The target is the CBM20 domain of chloroplastic phosphoglucan, water dikinase from Arabidopsis thaliana: KKDGSGTKVRLNVRLDHQVNFGDHVAMFGSAKEIGSWKKKSPLNWSENGWVCELELDGGQVLEYKFVIVKNDGSLSWESGDNRVLKVPNSGNFSVVCHWDA

The starting nanobody, numbered sequentially along its chain: EVQLLESGGGEVQPGGSLRLSCAASGFIGGPDSMSWYRQAPGKQREWVSTIKRSGSTKYAESVKGRFTISRDNAKNTLYLQMSSLRAEDTAVYYCATAFGDIGSRRKQVVIYWGQGTLVTVKP

Computed backbone of the complex, before any changes:
């Protein structure tokens, strides 16, 4: 049995997108660290866009998607298929995303 | 496995010079762009400079005229020639390479980071 890695890797996520005042961005995805598709993981607004830091098992295939959580609680999903990222086996990396309208 | 190894950091007096290098390996074909970032203690990481495979360069305003970025595409090696160094240039400098999907309008760009090399400009 081949194992790609048992090591945690640090992923910095940045979404370069602006939303209306009072709304925020969250991500959903396959990794347990972001809720295994069962709950949203909010991002933080920064001068560089919407950001979060994740610590993931290396070597996994991360499937994920962004959603705007509006002030009234409703959700607005980005369009298109789920995003797919092969998480490296080790090291430190970032993913910079743009909203898929 | 992508690997980035920075070197060339050290201590210098104000007004001095240093040359940073970053050896990149684990790619086929090399990255479209390579960049330097830096992170001072207690501050967020900030972009310093980027060079594309074409040789096109961009610089943060704070370093224009003092820093020169270059790359050797055959060796996938990135350089930063720093001169007229100031105390505010003290930081850990990180090499970064960027990859994006062909045909995606950069909807997802993956950036690999090195471990960093410390530059200290003495007060």
């Amino acid at each position: 049995k081949k194992d790609g890695s048992g090591t945690k890797v640090r992923l910095n996520v940045r979404l370069d997108h602006q939303v209306n005042f009072g709304d925020h961005v969250a991500m959903f995805g396959s990794a347990k660290e972001i809720g295994s598709w069962k709950k949203k993981s909010p991002l933080n607004w920064s001068e560089n866009g919407w950001v979060c830091e994740l610590e993931l098992d290396g070597g996994q295939v991360l499937e994920y998607k962004f959603v705007i959580v509006k002030n009234d609680g409703s959700l607005s999903w980005e369009s298109g298929d789920n995003r797919v990222l092969k998480v490296p086996n080790s090291g430190n990396f970032s993913v910079v995303c743009h909203w898929d309208a | 496995e992508v690997q980035l190894l920075e070197s060339g950091g050290g201590e210098v007096q104000p007004g001095g010079s240093l040359r940073l290098s970053c050896a990149a390996s684990g790619f086929i074909g090399g990255p479209d762009s390579m960049s330097w970032y830096r992170q001072a203690p207690g501050k967020q990481r900030e972009w310093v400079s980027t060079i594309k495979r074409s040789g096109s360069t961009k610089y943060a305003e704070s370093v224009k005229g003092r820093f020169t970025i270059s790359r050797d595409n055959a060796k996938n090696t990135l350089y930063l020639q720093m001169s007229s160094l100031r105390a505010e240039d003290t930081a850990v400098y990180y090499c970064a390479t960027a990859f994006g999907d062909i045909g995606s309008r950069r909807k997802q760009v993956v950036i690999y980071w090195g471990q960093g090399t410390l530059v200290t400009v003495k007060p």

All structures and binding effects here are computed, not measured.

The first variant carries Lys52→Leu/Lys107→Pro/Val109→Ile, and its predicted affinity is about that of the starting design, which remains the reference. In the binder's CDR3 loop, Lys107 forms a salt bridge with target Asp100 and uses its backbone to hydrogen-bond to Arg83 and His98. Proline, lacking both a charge and an amide hydrogen, keeps only the Arg83 bond. Ile109 preserves the backbone pairing with target Val96, and position 52 makes no lasting contact.

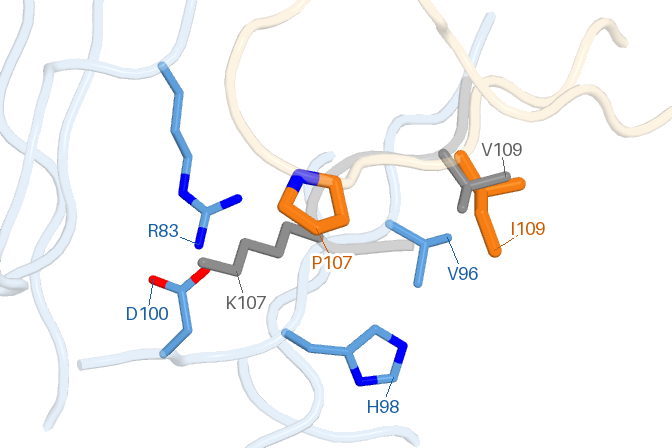
Lys107→Pro/Val109→Ile near target Arg83, Val96, His98 and Asp100, with old side chains gray, new ones orange and target residues blue. Here and below, any dashes link polar atoms that lie close in one sampled model; only those that persist from model to model count as bonds in the text.

Gln108→Asp/Val110→Tyr/Tyr112→Phe is predicted to be tolerated, without displacing the reference. Gln108 hydrogen-bonds to target Tyr64 and the Val84 backbone and rests against Val95. Aspartate finds other partners, including a salt bridge with target Arg83 and a bond to the His98 backbone, which may compensate. Tyr110 lies against target Leu85 and Val95, and Phe112 adds Phe93 to the existing Pro88 contact.

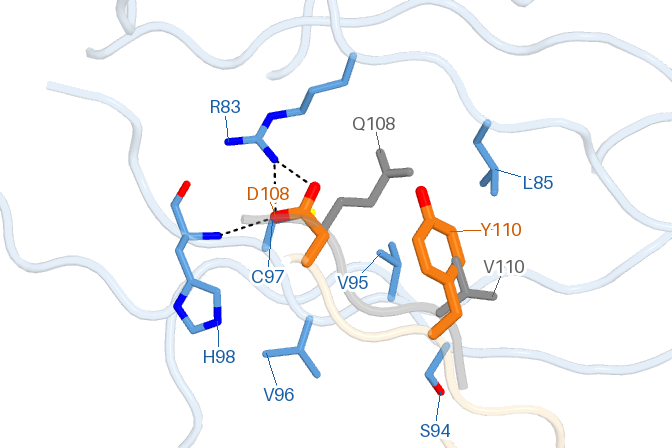
Gln108→Asp/Val110→Tyr beside target Arg83, Leu85, Val95 and His98.

With Arg106→Lys/Lys107→Arg/Val109→Ile, predicted affinity probably falls, and the reference stands. Where Arg106 only grazes target His98, Lys106 settles against Gly80, Asp81 and Arg83 and pairs with Asp100. Position 107 meanwhile loses its own salt bridge to that aspartate, so the ion pair seems merely to change hands.

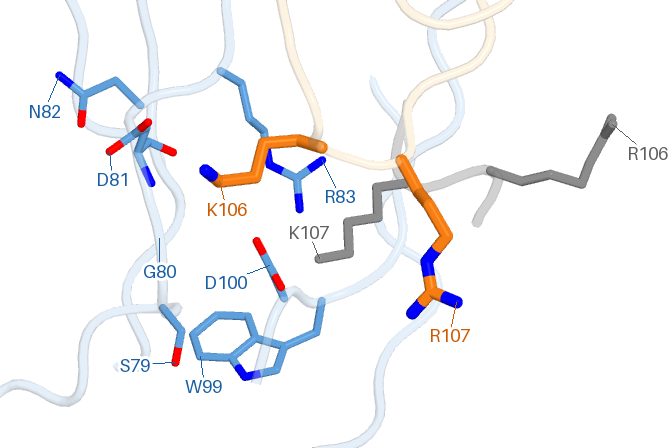
Arg106→Lys/Lys107→Arg with target Gly80, Asp81, Arg83 and Asp100.

Gln108→Met/Val110→Phe/Ile111→Met is predicted to destabilize the complex severely and is discarded. The binder can no longer be placed reliably. Methionine cannot reproduce the hydrogen bonds of the Gln108 amide, which is a plausible cause. However, the bulkier residue at 110 and the replacement of Ile111, which lies along target Ser94, may also contribute.

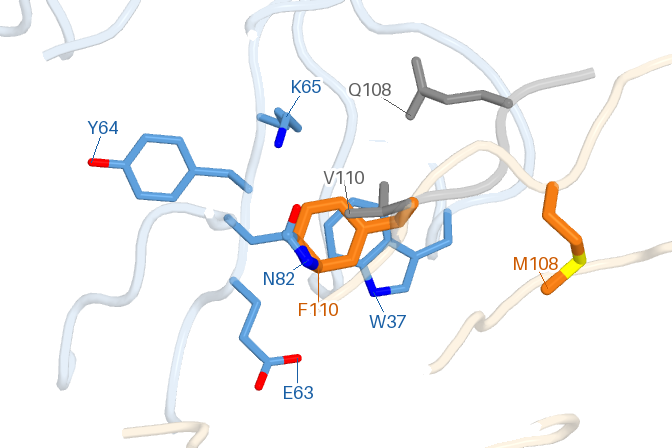
Gln108→Met/Val110→Phe near target Trp37, Tyr64 and Lys65, with the old binder overlaid on the new pose.

Computed binding holds level for Ser56→Ile/Lys107→Arg/Val109→Ile, so the reference is kept. Arg107 retains the backbone bond to target Arg83 and meets Ala101, but gives up His98 and Asp100. Neighboring Arg106 gains a salt bridge with target Glu78, perhaps offsetting the loss. Ile109 pairs with target Val96 as before, and position 56 has no stable partner.

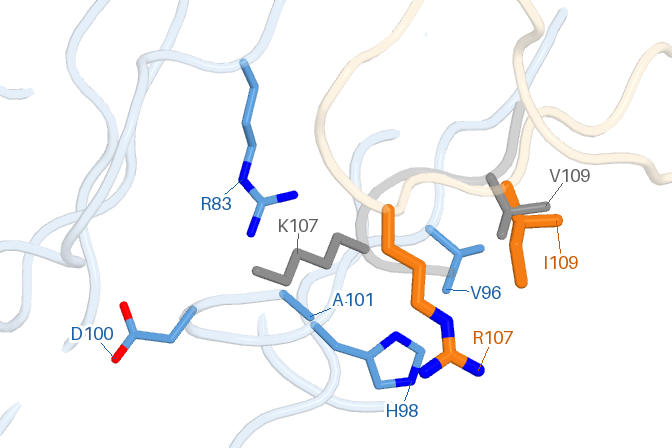
Lys107→Arg/Val109→Ile alongside target Arg83, Val96, Asp100 and Ala101.

For Gly29→Ile/Met34→Glu/Lys107→Arg, predicted affinity decreases sharply, and the variant is dropped. No dependable pose emerges, although neither CDR1 position engages the target in the reference. Since Arg107 is tolerated in the preceding variant, suspicion falls on the other mutations. Met34 usually points into a nanobody's core, where a carboxylate could disturb the fold.

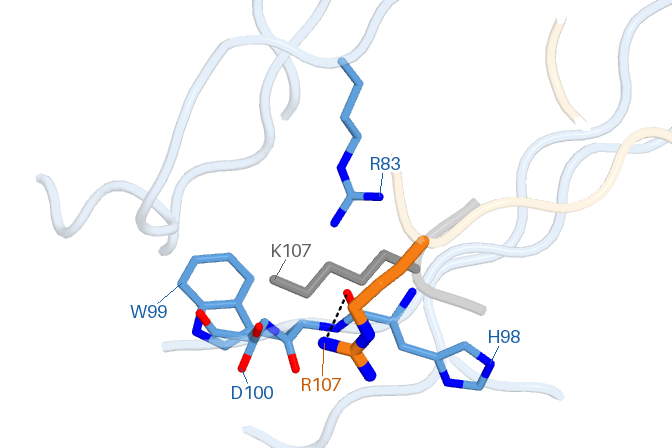
Lys107→Arg with target Arg83, His98, Trp99 and Asp100.

Ser104→Asn/Arg106→Lys leaves predicted affinity essentially unchanged and is not adopted. Position 104 has no steady partner either way, and Lys106 brushes target His98 just as arginine does. Binder Lys107 and Gln108 gain contacts while Glu1 releases target Asn89, changes that may cancel.

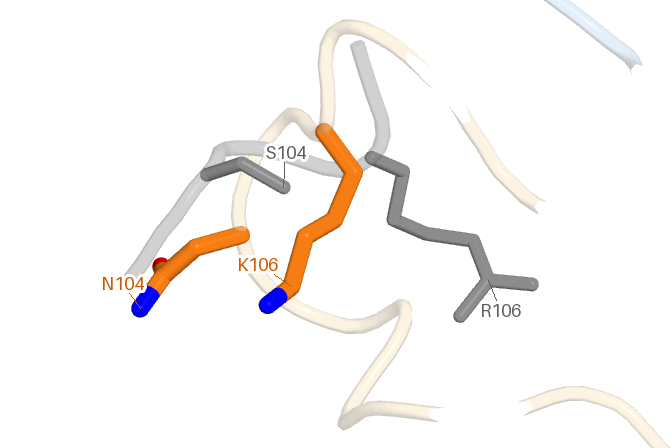
Ser104→Asn/Arg106→Lys, with no target residue near enough to draw.

With Ser104→Asn/Lys107→Arg/Val109→Ile, predicted affinity rises, and this variant becomes the reference. The contacts do not explain the gain: Asn104 has no regular partner, Ile109 keeps the pairing with target Val96, and Arg107 holds Arg83 but loses the bonds to His98 and Asp100. Each mutation has already appeared in a variant that brought no benefit, so the credit belongs to the combination.

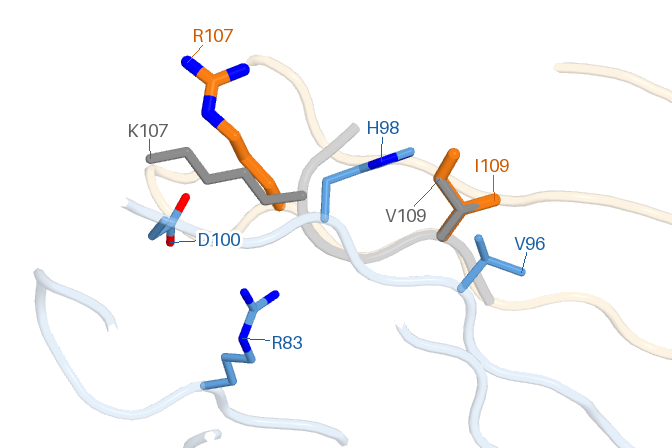
Lys107→Arg/Val109→Ile near target Arg83, Val96, His98 and Asp100.

Ile109→Tyr/Val110→Ile is predicted to be neutral, leaving the reference in place. Tyr109 maintains the bond to target Val96, and because this runs between main chains, it presumably asks little of the side chain. Ile110 turns a glancing approach to target Leu85 into firmer hydrophobic contact, with no evident net benefit.

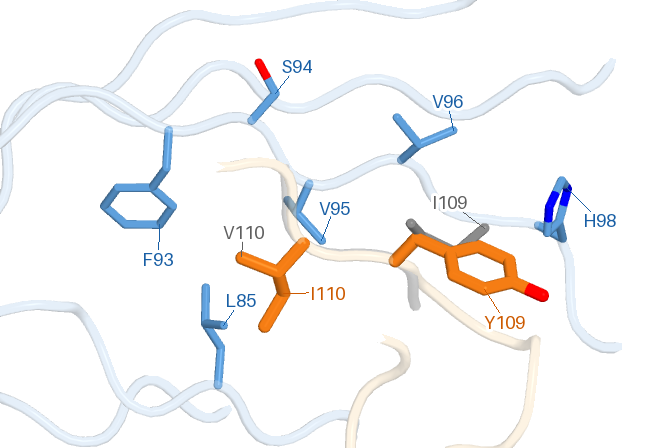
Ile109→Tyr/Val110→Ile beside target Leu85, Phe93, Val95 and Val96.

Gly30→Glu/Gly103→Ala/Arg106→Lys is predicted to stabilize the complex and is carried forward as the reference. Direct contacts change little: Glu30 and Ala103 make none that persist, Lys106 skims target His98, and binder Tyr112 gains contact with target Phe93. Replacing glycines may restrict the loops and lower the entropic cost of binding, though no single mutation is isolated here.

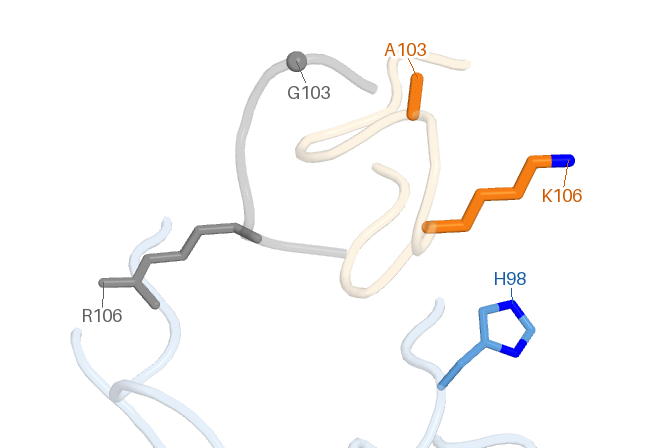
Gly103→Ala/Arg106→Lys near target His98, with the old binder overlaid on the new pose.

Computed binding hardly moves with Gly29→Ser/Thr57→Leu/Lys106→Arg, and the reference stays. Positions 29 and 57 remain unengaged, while Arg106 stretches along target Asp81, Asn82 and Arg83 and forms a salt bridge with Asp100. The nearby positive charge of Arg83, and the loss of binder Arg107's bond to Asp81, may counter these additions.

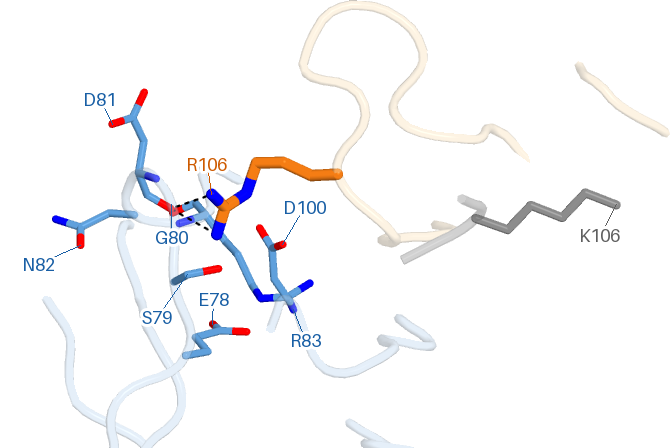
Lys106→Arg among target Asp81, Asn82, Arg83 and Asp100, with the old binder superposed.

Arg107→Lys/Gln108→Ile is predicted to be highly damaging and is set aside. In the reference, Arg107 now engages target Asp81, Arg83, His98 and Asp100, and Gln108 bridges Tyr64 and Val84; the variant has no trustworthy pose. Lysine serves at 107 in the starting design, so Ile108 is the likelier cause, its branched hydrocarbon offering nothing to the glutamine's polar partners.

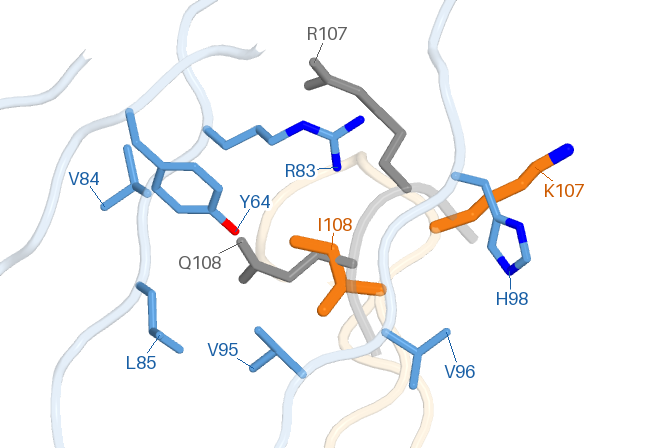
Arg107→Lys/Gln108→Ile with target Tyr64, Arg83, Val84 and Val95.

For Lys106→Gln/Ile109→Phe/Val110→Leu, predicted affinity is about the same, and the reference is retained. Phe109 keeps the backbone bond to target Val96 and leans on His98, while Leu110 reaches the nonpolar patch of Leu85, Pro88 and Phe93. Gln106 has no lasting contact, and binder Glu1 loses interactions with target Pro88 and Asn89, possibly balancing the added packing.

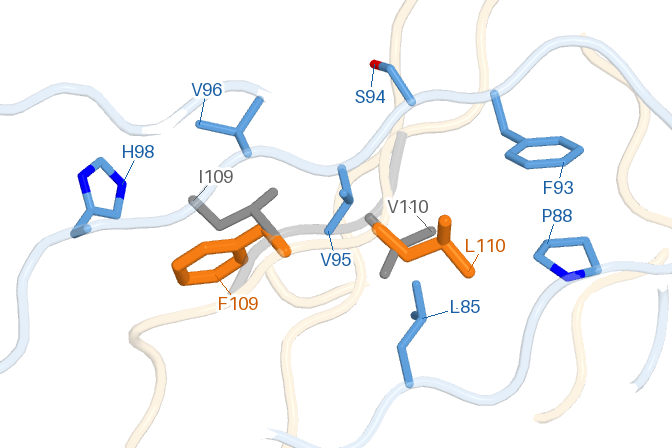
Ile109→Phe/Val110→Leu by target Leu85, Pro88, Phe93 and His98.

With Gln108→Tyr/Ile111→Thr, computed binding goes down steeply, and the variant is rejected. Its placement on the target is too uncertain to interpret. Threonine could in principle keep the main-chain bond to target Ser94, whereas a rigid tyrosine ring may not fit where glutamine reaches Tyr64 and Val84. This again suggests position 108, without clearing 111.

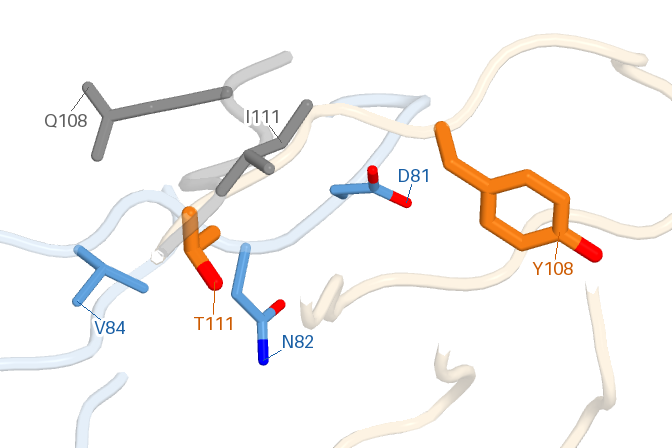
Gln108→Tyr/Ile111→Thr near target Asp81, Asn82 and Val84, with the old binder superposed.

Predicted affinity falls with Lys106→Arg/Arg107→Pro, so the reference holds. Arg106 gains salt bridges with target Glu78 and Asp100 but also approaches positively charged Lys65 and Arg83. Pro107 keeps only the backbone bond to Arg83 from arginine's broad network. Proline is tolerated in the first variant, so any cost it carries apparently depends on its neighbors and on what it replaces.

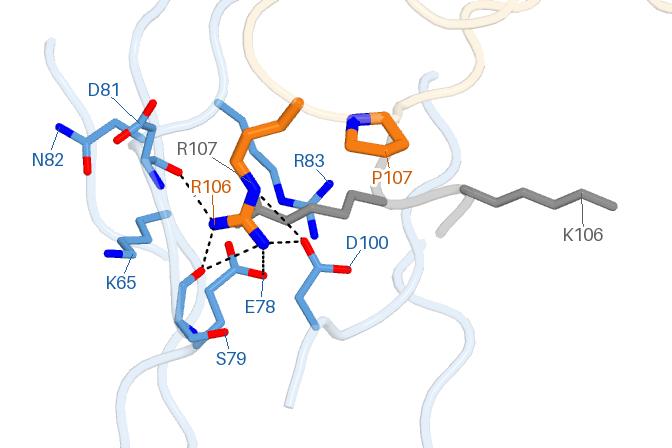
Lys106→Arg/Arg107→Pro among target Lys65, Glu78, Arg83 and Asp100, with the old binder superposed.

Glu30→Arg/Ser56→Ile/Ala103→Tyr is predicted to destabilize the complex and is not kept. None of these positions contacts the target steadily before or after, so the effect is probably indirect. Binder Arg107 gains target Glu78 and Ala101 while Glu1 loses interactions with Pro88 and Asn89, but similar Glu1 losses occur in neutral variants, leaving the decline unexplained.

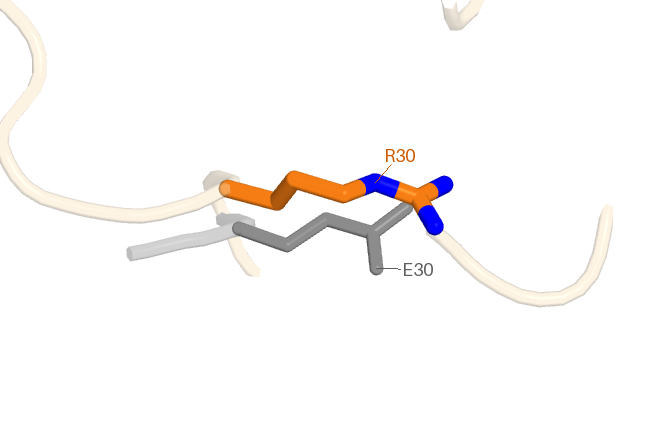
Glu30→Arg, with no target residue within drawing range.

With Gly100→Leu/Arg105→Gly, computed binding goes up, making this variant the reference. Neither position holds the target itself, but their neighbors rearrange. Binder Asn104 now bonds to the backbone of target Asn82 and rests on Val84, and Lys106 bonds to the Ser79 backbone. Arg107 loses its bonds to target Asp81 and His98 but escapes the like charge of Arg83. Relocating a glycine may let the loop bend in a more suitable place.

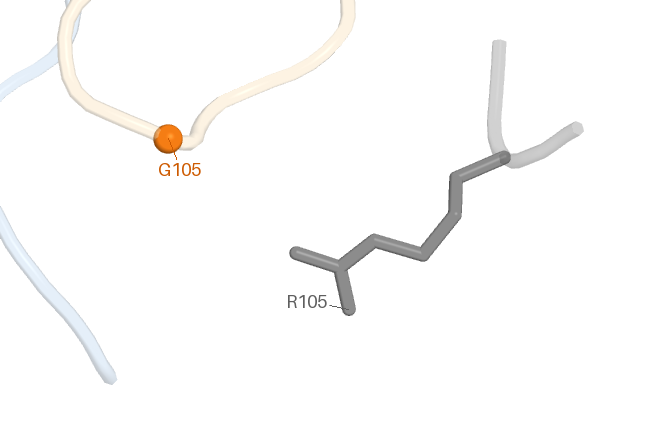
Arg105→Gly, with the old binder overlaid on the new pose and no target residue close enough to show.

Asn104→Met/Val110→Leu is predicted to be tolerated, and the reference is unchanged. Methionine gives up the hydrogen bond to target Asn82 and lies against Asp81 and Val84, seemingly an even trade. Leu110, like valine here, only skirts the patch around target Leu85, and binder Trp113 loses its backbone bond to target Asn92.

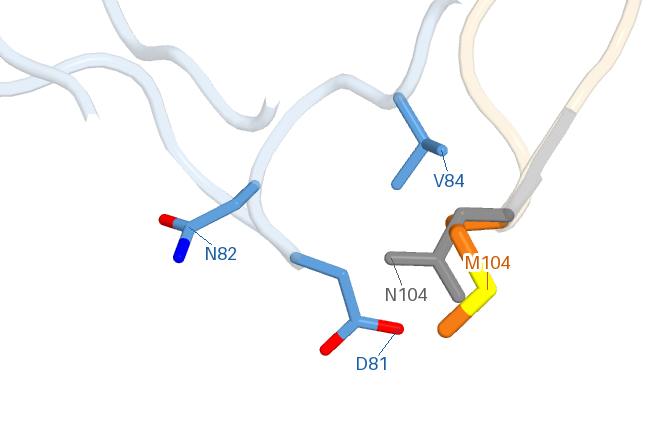
Asn104→Met beside target Asp81, Asn82 and Val84.

For Lys52→Tyr/Ser56→Ile/Lys106→Arg, predicted affinity decreases greatly, and the reference stands. The variant yields no credible pose. Lys106 by now bonds to target Ser79 and pairs with Asp100, an arrangement the larger arginine might upset, while the CDR2 positions have no steady contacts to lose. Ile56 and Arg106 both occur in neutral variants, so Tyr52 or the altered loop context may be responsible.

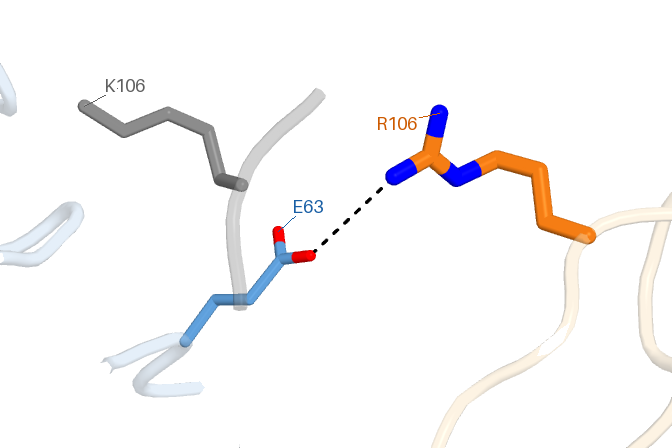
Lys106→Arg near target Glu63, with the old binder superposed.

The best design combines Gly30→Glu/Gly100→Leu/Gly103→Ala/Ser104→Asn/Arg105→Gly/Arg106→Lys/Lys107→Arg/Val109→Ile. Its predicted binding is far better than that of the start, and its interface is modelled with moderate confidence.

Its sequence is: EVQLLESGGGEVQPGGSLRLSCAASGFIGEPDSMSWYRQAPGKQREWVSTIKRSGSTKYAESVKGRFTISRDNAKNTLYLQMSSLRAEDTAVYYCATAFLDIANGKRQIVIYWGQGTLVTVKP

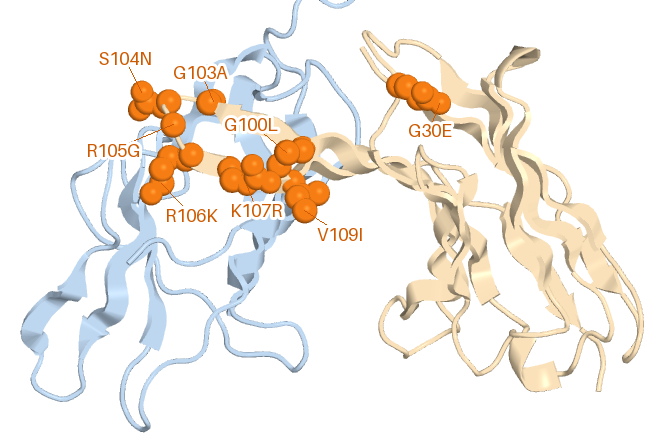
The whole final complex, with the target pale blue, the binder pale orange and side chains that differ from the start as orange spheres.

The predictions favor a binder that lays CDR3 alongside a target strand, with the backbones of residues 109, 111 and framework Trp113 pairing with target Val96, Ser94 and Asn92. Positions 109 and 110 accept aliphatic or aromatic side chains, though extra bulk brings no clear reward. Aromatic residues at 112 and 113 cover target Pro88 and Phe93. Position 108 appears to need a compact polar group, either glutamine reaching target Tyr64 and Val84 or aspartate reaching Arg83.

Earlier in the loop, the favored arrangement sets Ala103 and Asn104 against target Val84, places glycine at 105, and offers Lys106 to target Asp100, while the backbone of Arg107 holds target Arg83. Additional salt bridges here do not reliably raise predicted affinity, and the gains seem to owe more to loop shape. The changes to avoid, each seen only alongside other mutations, are a hydrophobic or aromatic residue at 108, replacement of Ile111, a charge at the normally buried position 34, and possibly tyrosine at 52.